The target is an RNA polymerase sigma-70 region 2 domain-containing protein.

Target sequence: MKNKGQEFEKLFSQFRRFILINIQKFDLPKKGIDPEDILQEVKIKLWKLIENEKNIANLPSYIKKIINSSIIDYLRRRRRDEELITKEKEVKISEKEEIYNRDRLEIEEARTILYDALECLIESRRQVVKLFLLNMTLEEISVILKQTKDKTRNLLYRGLNDLKKILKERGFDCED

Starting minibinder: EDEEEEEEELEEKLFELLLDFQDEANSDDGSPEDVFALFAERFAELAPNLKVKEAVERILRMIADGHPNFEIVLAIIKYL

The two are predicted to dock like this:
């Protein structure tokens, strides 16, 4: 049996700076939210990943999702008298989801093609492009990989240029 | 051949400027529309033709509207 406490400490330590930077972006004290409550929520959900032995391929995006959803849940609890507005939002969300789902199917097909091409990149370029595609900023990627923002920018540019060449060589036509 | 090399240098500069725009648009201090207005003139100076100008404007609007990076990358590959 694995020592789940040690796995948690390793995971949290690896992403600690990333978590804190992303919590700070929301300026939570001005919104009446204690940043420690959000940090605690992130810790709990990361521990549950370890406890359930889940392997999340997009951990940076998952962490951002936890932060966002925790803030939204807190604000929702403060606005308990918005039942009519919530019903209206649910209808609009369904309409956007229907249109969004059609566009996402096309995007998901392109995702498979793009991620297959990513495996042809050298490790340094592949690593940066993957993190960027997971919606990390250049600064966040630079912090995680312990490199300069300029280096991250160059690796991203070269990686995307490599992808364009690989897709062209594989006969992938970009239709207008 | 010299035209192809010049286009590659312009594409690199455009790419760097797109990333700079995204950083400013995503900053806590920036309104994407205000940042777009500031950057649009710089992009117009670098775009070598109308096709590239239209592609850049499309990508800038996607960034300003908060599209995910995956969609922005696809647009870059497709239109630039």
């Amino acid at each position: 049996m694995k020592n789940k406490g040690q796995e948690f400490e390793k995971l949290f330590s690896q992403f600690r700076r990333f978590i804190l930077i992303n919590i700070q972006k929301f300026d939570l004290p001005k919104k009446g939210i204690d940043p420690e409550d959000i940090l605690q929520e992130v810790k709990i959900k990361l521990w549950k990943l370890i406890e359930n032995e889940k392997n999340i391929a997009n951990l940076p995006s998952y962490i951002k999702k936890i932060i966002n959803s925790s803030i939204i849940d807190y604000l929702r609890r403060r606005r308990r008298d918005e039942e009519l507005i919530t019903k209206e939002k649910e209808v609009k969300i369904s309409e956007k989801e229907e249109i969004y789902n059609r566009d996402r199917l096309e995007i998901e097909e392109a995702r498979t093609i793009l991620y297959d091409a990513l495996e042809c990149l050298i490790e340094s370029r592949r690593q940066v492009v993957k993190l960027f595609l997971l919606n990390m900023t250049l600064e966040e990627i630079s912090v995680i990989l312990k490199q300069t923002k300029d280096k991250t920018r160059n690796l991203l540019y070269r990686g995307l240029n490599d992808l364009k060449k690989i897709l062209k060589e594989r006969g992938f036509d970009c239709e207008d | 051949e010299d035209e192809e090399e010049e286009e590659e240098e312009l594409e690199e500069k455009l790419f760097e400027l797109l990333l700079d725009f995204q950083d400013e648009a995503n900053s806590d201090d920036g309104s994407p529309e205000d940042v777009f207005a500031l950057f649009a003139e710089r992009f117009a100076e670098l775009a070598p033709n109308l096709k590239v100008k239209e592609a850049v404007e499309r990508i800038l609007r996607m960034i300003a509207d908060g599209h995910p990076n995956f969609e922005i990358v696809l647009a870059i590959i497709k239109y630039l």

All structures and binding outcomes here are computed, not measured.

Problem: Binder Phe70, Val73 and Leu74, in helix 4, cover target residues including Ala110, Leu114 and Leu133. What is the predicted outcome of p.Phe70Pro+p.Val73Pro+p.Leu74Pro?

Solution: A large reduction against the starting design, which remains the reference (the best so far). No reliable pose emerges. Prolines cannot donate backbone hydrogen bonds, so three probably disrupt the helix.

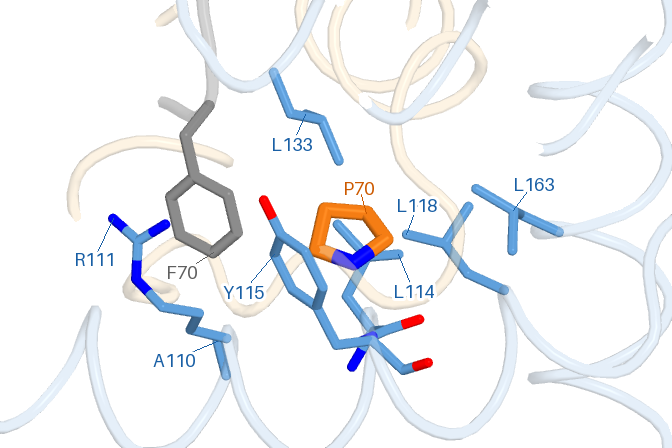
Binder p.Phe70Pro overlaid on the reference pose near target Ala110, Leu114 and Leu133 (old side chain gray, new orange, target blue). These views use one predicted model apiece and draw its polar contacts as dashes; a bond that most other predictions lack is treated as absent in the text.

Problem: Binder Phe15, in helix 1, rests on target Leu156, Tyr157 and Leu160. After p.Phe15Tyr, does predicted binding go down?

Solution: Yes, sharply, and the binder's placement becomes uncertain. This greasy patch may leave the added hydroxyl without a partner.

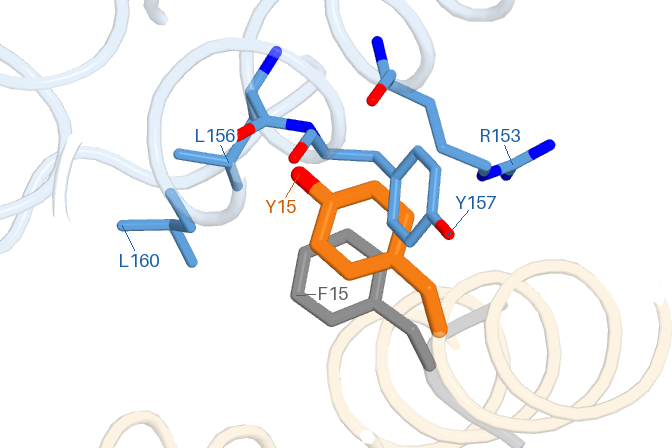
Binder p.Phe15Tyr overlaid on the reference pose beside target Leu156, Tyr157 and Leu160.

Problem: Binder Phe70 touches target Ile107, Ala110, Arg111, Leu114 and Leu133. Does p.Phe70His weaken or strengthen the modelled grip?

Solution: It weakens it. Histidine keeps only target Arg111, though the binder shifts and its Glu11 pairs with target Lys164. A smaller, polar ring probably suits this largely hydrophobic surface poorly.

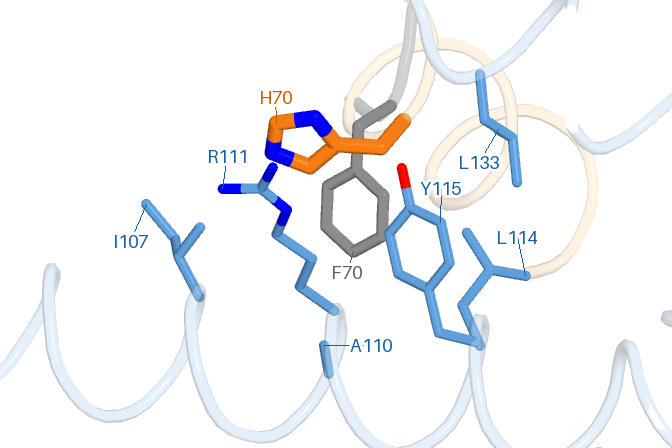
Binder p.Phe70His with target Ile107, Arg111 and Leu114.

Problem: Binder Leu74 meets target Ala110, and the backbone of terminal Leu80 hydrogen-bonds to target Lys164. How would you summarise the predicted consequence of p.Leu74Ile+p.Leu80Ala?

Solution: Reduced binding. Ile74 meets target Leu114 instead, while Ala80 keeps the hydrogen bond. The contacts do not explain the decline.

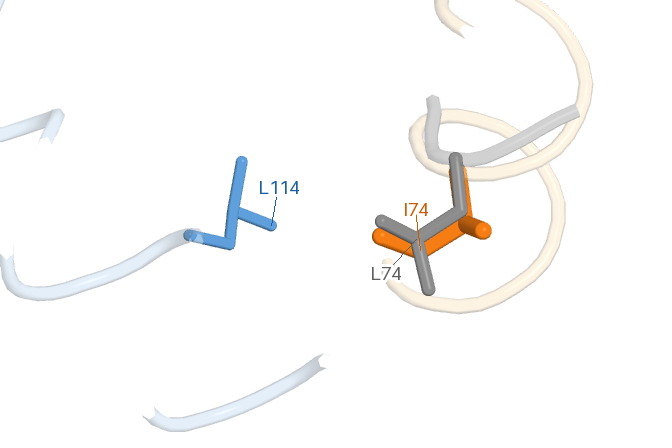
Binder p.Leu74Ile by target Leu114, with the old binder overlaid on the new pose.

Problem: Binder Ile77, in helix 4, lies against target Lys164 and Leu167. What is the predicted outcome of p.Ile77Thr?

Solution: A reduction. Threonine keeps both neighbours in a shifted pose, but likely offers less nonpolar surface to the leucine and the lysine's carbon chain.

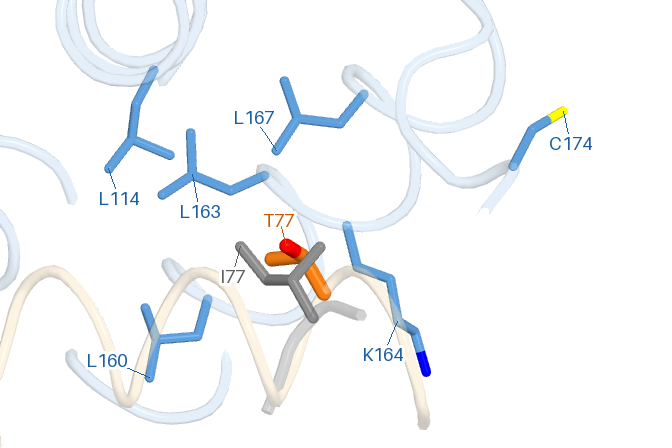
Binder p.Ile77Thr with target Leu163, Lys164 and Leu167.

Problem: Binder Phe70 spans its hydrophobic patch, and Glu71 shares target Ile107 with it. After p.Phe70Met+p.Glu71Ile, does predicted binding go down?

Solution: Yes, steeply, with no dependable pose. Losing the rigid ring may matter, but neither change is tested alone.

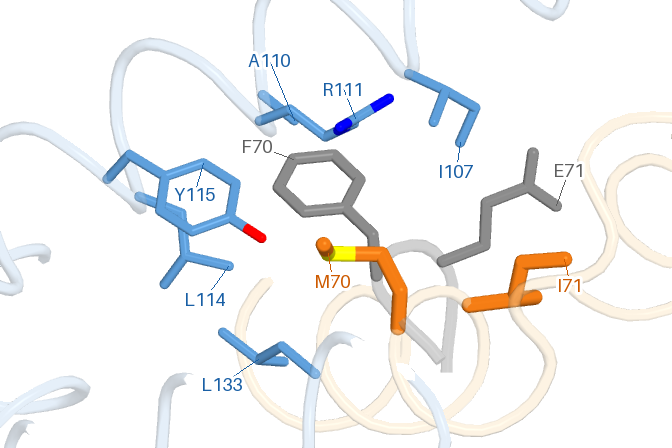
Binder p.Phe70Met+p.Glu71Ile near target Ile107, Arg111 and Leu114.

Problem: Binder Glu12 touches target Tyr157, Asn69 hydrogen-bonds with target Phe132 and Asn135, and Ile77 meets target Lys164 and Leu167. Does p.Glu12Leu+p.Asn69Asp+p.Ile77Phe weaken or strengthen the modelled grip?

Solution: It weakens it greatly, leaving the pose unresolved. Aspartate cannot donate asparagine's side-chain hydrogen bond to the target backbone, and phenylalanine may crowd its site; either could contribute.

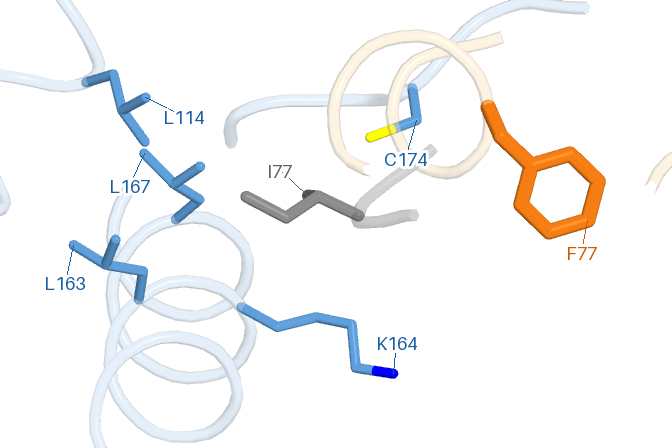
Binder p.Ile77Phe overlaid on the reference pose near target Leu163, Lys164 and Leu167.

Problem: Binder Glu8 grazes target Tyr157, Glu71 touches target Ile107, and Leu80 bonds to target Lys164. How would you summarise the predicted consequence of p.Glu8Val+p.Glu71Pro+p.Leu80Ile?

Solution: Greatly reduced binding, without a trustworthy pose. Proline in helix 4 is a plausible cause, though not an isolated one.

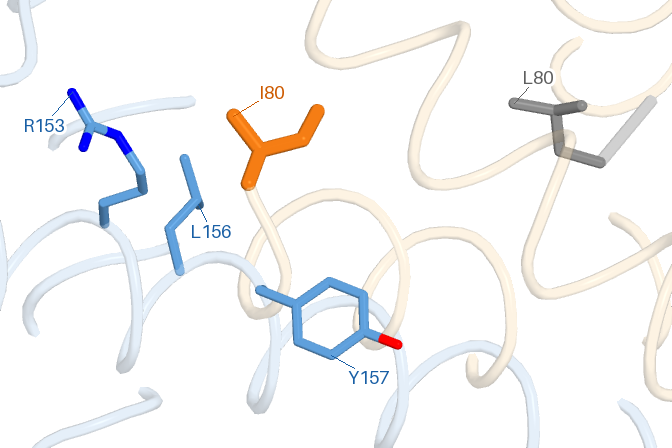
Binder p.Leu80Ile overlaid on the reference pose, with target Arg153, Leu156 and Tyr157.

Problem: In helix 4, binder Val73 sits on target Phe132, Leu133 and Leu160, and Lys78 touches target Cys174. What is the predicted outcome of p.Val73Leu+p.Lys78Glu?

Solution: A reduction. Leu73 adds target Leu114, Glu78 has no lasting contact, and the binder moves. Extra bulk may displace the helix, or the target's acidic tail may repel glutamate.

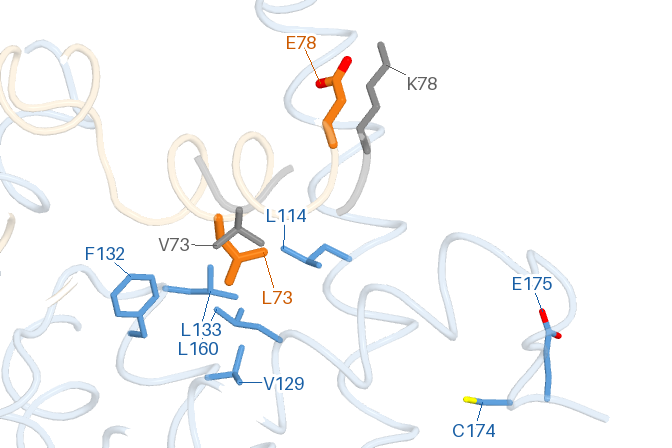
Binder p.Val73Leu+p.Lys78Glu with target Leu114, Phe132, Cys174 and Glu175.

Problem: Binder Phe15 contacts target Leu156, Tyr157 and Leu160, while Lys78 meets target Cys174. After p.Phe15Ile+p.Lys78Met, does predicted binding go down?

Solution: No, it stays about level, and the reference stands. Ile15 loses target Leu156, and Met78 only brushes target Phe172 and Cys174. Isoleucine preserves the nonpolar character, and the shifted pose may compensate through a salt bridge from binder Glu11 to target Lys164.

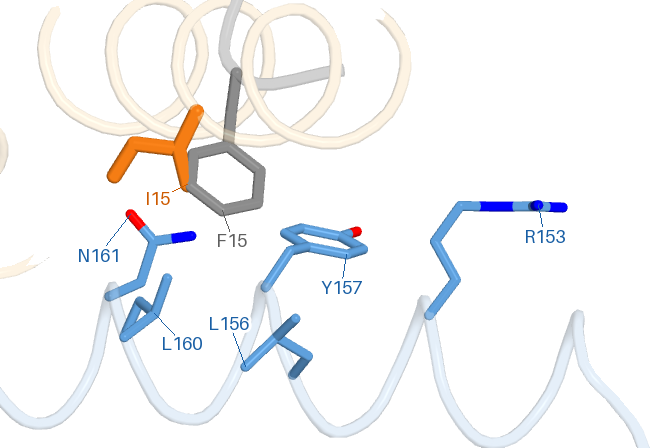
Binder p.Phe15Ile with target Leu156, Tyr157 and Leu160.

Problem: Binder Phe70 covers the patch around target Leu114, and Ile77 adjoins target Lys164 and Leu167. Does p.Phe70His+p.Ile77Val weaken or strengthen the modelled grip?

Solution: It weakens it. In a shifted pose, His70 merely skims target Leu114 and Leu133, while Val77 keeps its neighbours and adds target Phe172. Histidine alone also fares worse, making it the likelier cause.

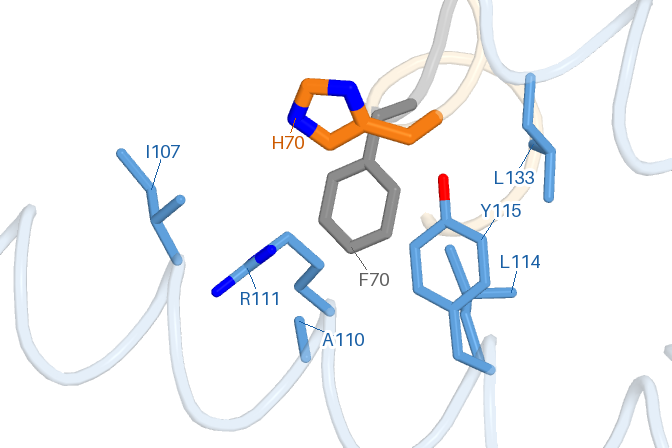
Binder p.Phe70His near target Arg111, Leu114 and Leu133.

Problem: Binder Leu19, in helix 1, nestles among target Phe132, Leu138, Arg153 and Leu156. How would you summarise the predicted consequence of p.Leu19Met?

Solution: Enhanced binding, so this becomes the reference. Met19 keeps only target Phe132 and Leu138, but binder Phe15 now reaches target Arg153, and binder Ile76 reaches target Leu160. Flexible methionine may let both helices settle more closely.

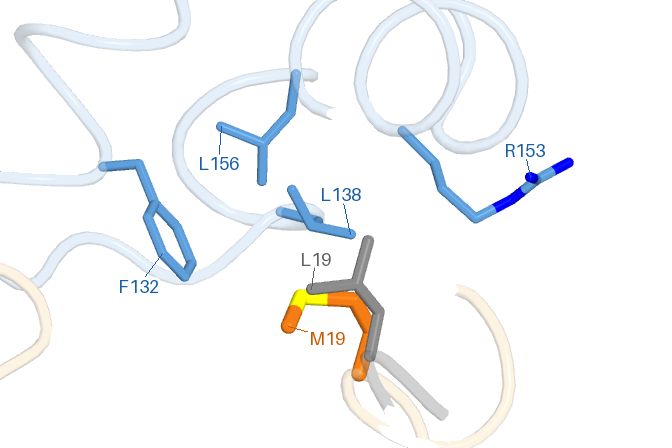
Binder p.Leu19Met among target Phe132, Leu138, Arg153 and Leu156.

Problem: Binder Gln22, in helix 1, hardly reaches target Phe132, while Phe70 still covers its patch. What is the predicted outcome of p.Gln22Tyr+p.Phe70Trp?

Solution: An improvement, and both changes join the reference. Tyr22 lies against target Phe132, Met136 and Thr137 and hydrogen-bonds to the Met136 backbone. Binder Asp23 gains a bond to the target's Leu138 backbone, while Trp70 touches just target Ile107 and Arg111. Firmer attachment to the target's loop may explain the gain, but neither change can be credited alone.

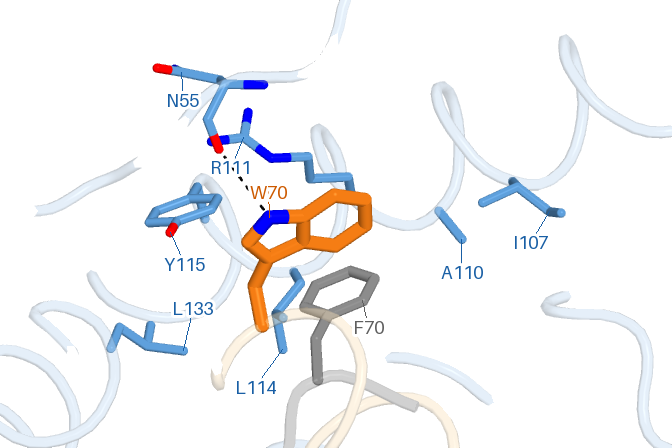
Binder p.Phe70Trp with target Ile107, Arg111 and Leu114.

Problem: Binder Asp23, in helix 1, forms a salt bridge with target Lys149 and hydrogen-bonds to the target backbone at Leu138 and Glu139. After p.Asp23Ala, does predicted binding go down?

Solution: Yes, so aspartate stays. Alanine makes no stable contact, the pose moves, and binder Tyr22 loses target Met136. The carboxylate probably anchors this end of the helix.

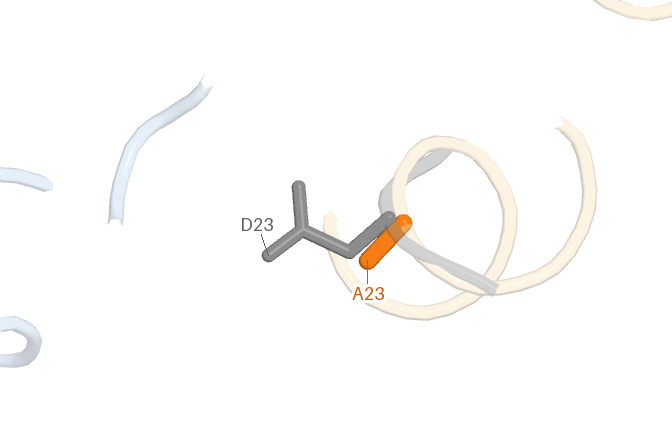
Binder p.Asp23Ala, with the old binder overlaid on the new pose and no target residue close enough to draw.

Problem: Binder Glu12 leans on target Tyr157, while loop residues Glu1 and His67 have no regular target contact. Does p.Glu1Ser+p.Glu12Lys+p.His67Lys weaken or strengthen the modelled grip?

Solution: It strengthens it, and all three changes are kept. Lys12 still meets target Tyr157, Ser1 and Lys67 remain free, and binder Asp20 regains a salt bridge with target Arg153. Less charge repulsion within this acidic binder might help, but the contacts identify no single cause.

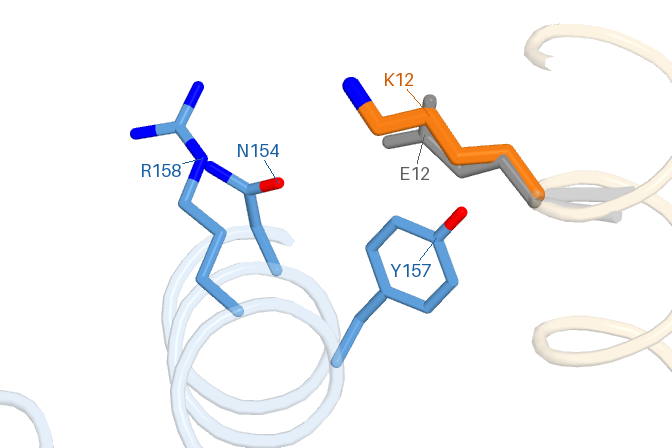
Binder p.Glu12Lys near target Asn154, Tyr157 and Arg158, with the old binder overlaid on the new pose.

The best design has a confidently modelled interface and far better predicted binding than the start. It carries p.Glu1Ser+p.Glu12Lys+p.Leu19Met+p.Gln22Tyr+p.His67Lys+p.Phe70Trp.

Final sequence: SDEEEEEEELEKKLFELLMDFYDEANSDDGSPEDVFALFAERFAELAPNLKVKEAVERILRMIADGKPNWEIVLAIIKYL

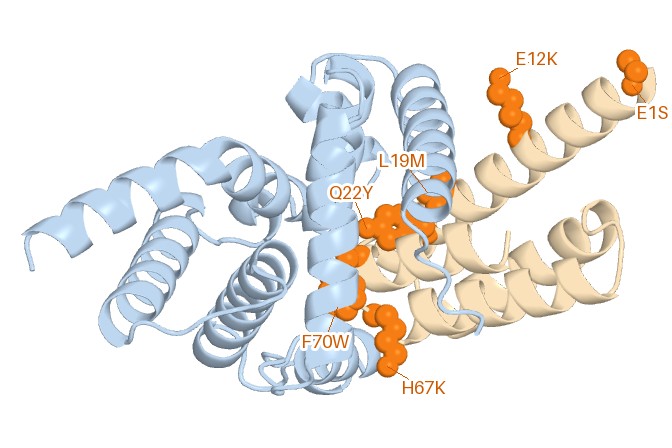
The final complex, with target pale blue, binder pale orange and changed side chains as orange spheres.

The predictions favor two intact helices presenting a hydrophobic core: binder Phe15 against target Leu156, Tyr157 and Leu160, Met19 against target Phe132 and Leu138, Val73 against target Leu133, and Ile77 against target Leu167. A large aromatic suits binder position 70, beside target Ile107 and Arg111.

Around that core, they favor binder Tyr22 and Asn69 hydrogen-bonding to the target backbone, and binder Asp20 and Asp23 pairing with target Arg153 and Lys149. They disfavor helical prolines, polar substitutes at binder positions 15, 70 and 77, and removal of the Asp23 carboxylate.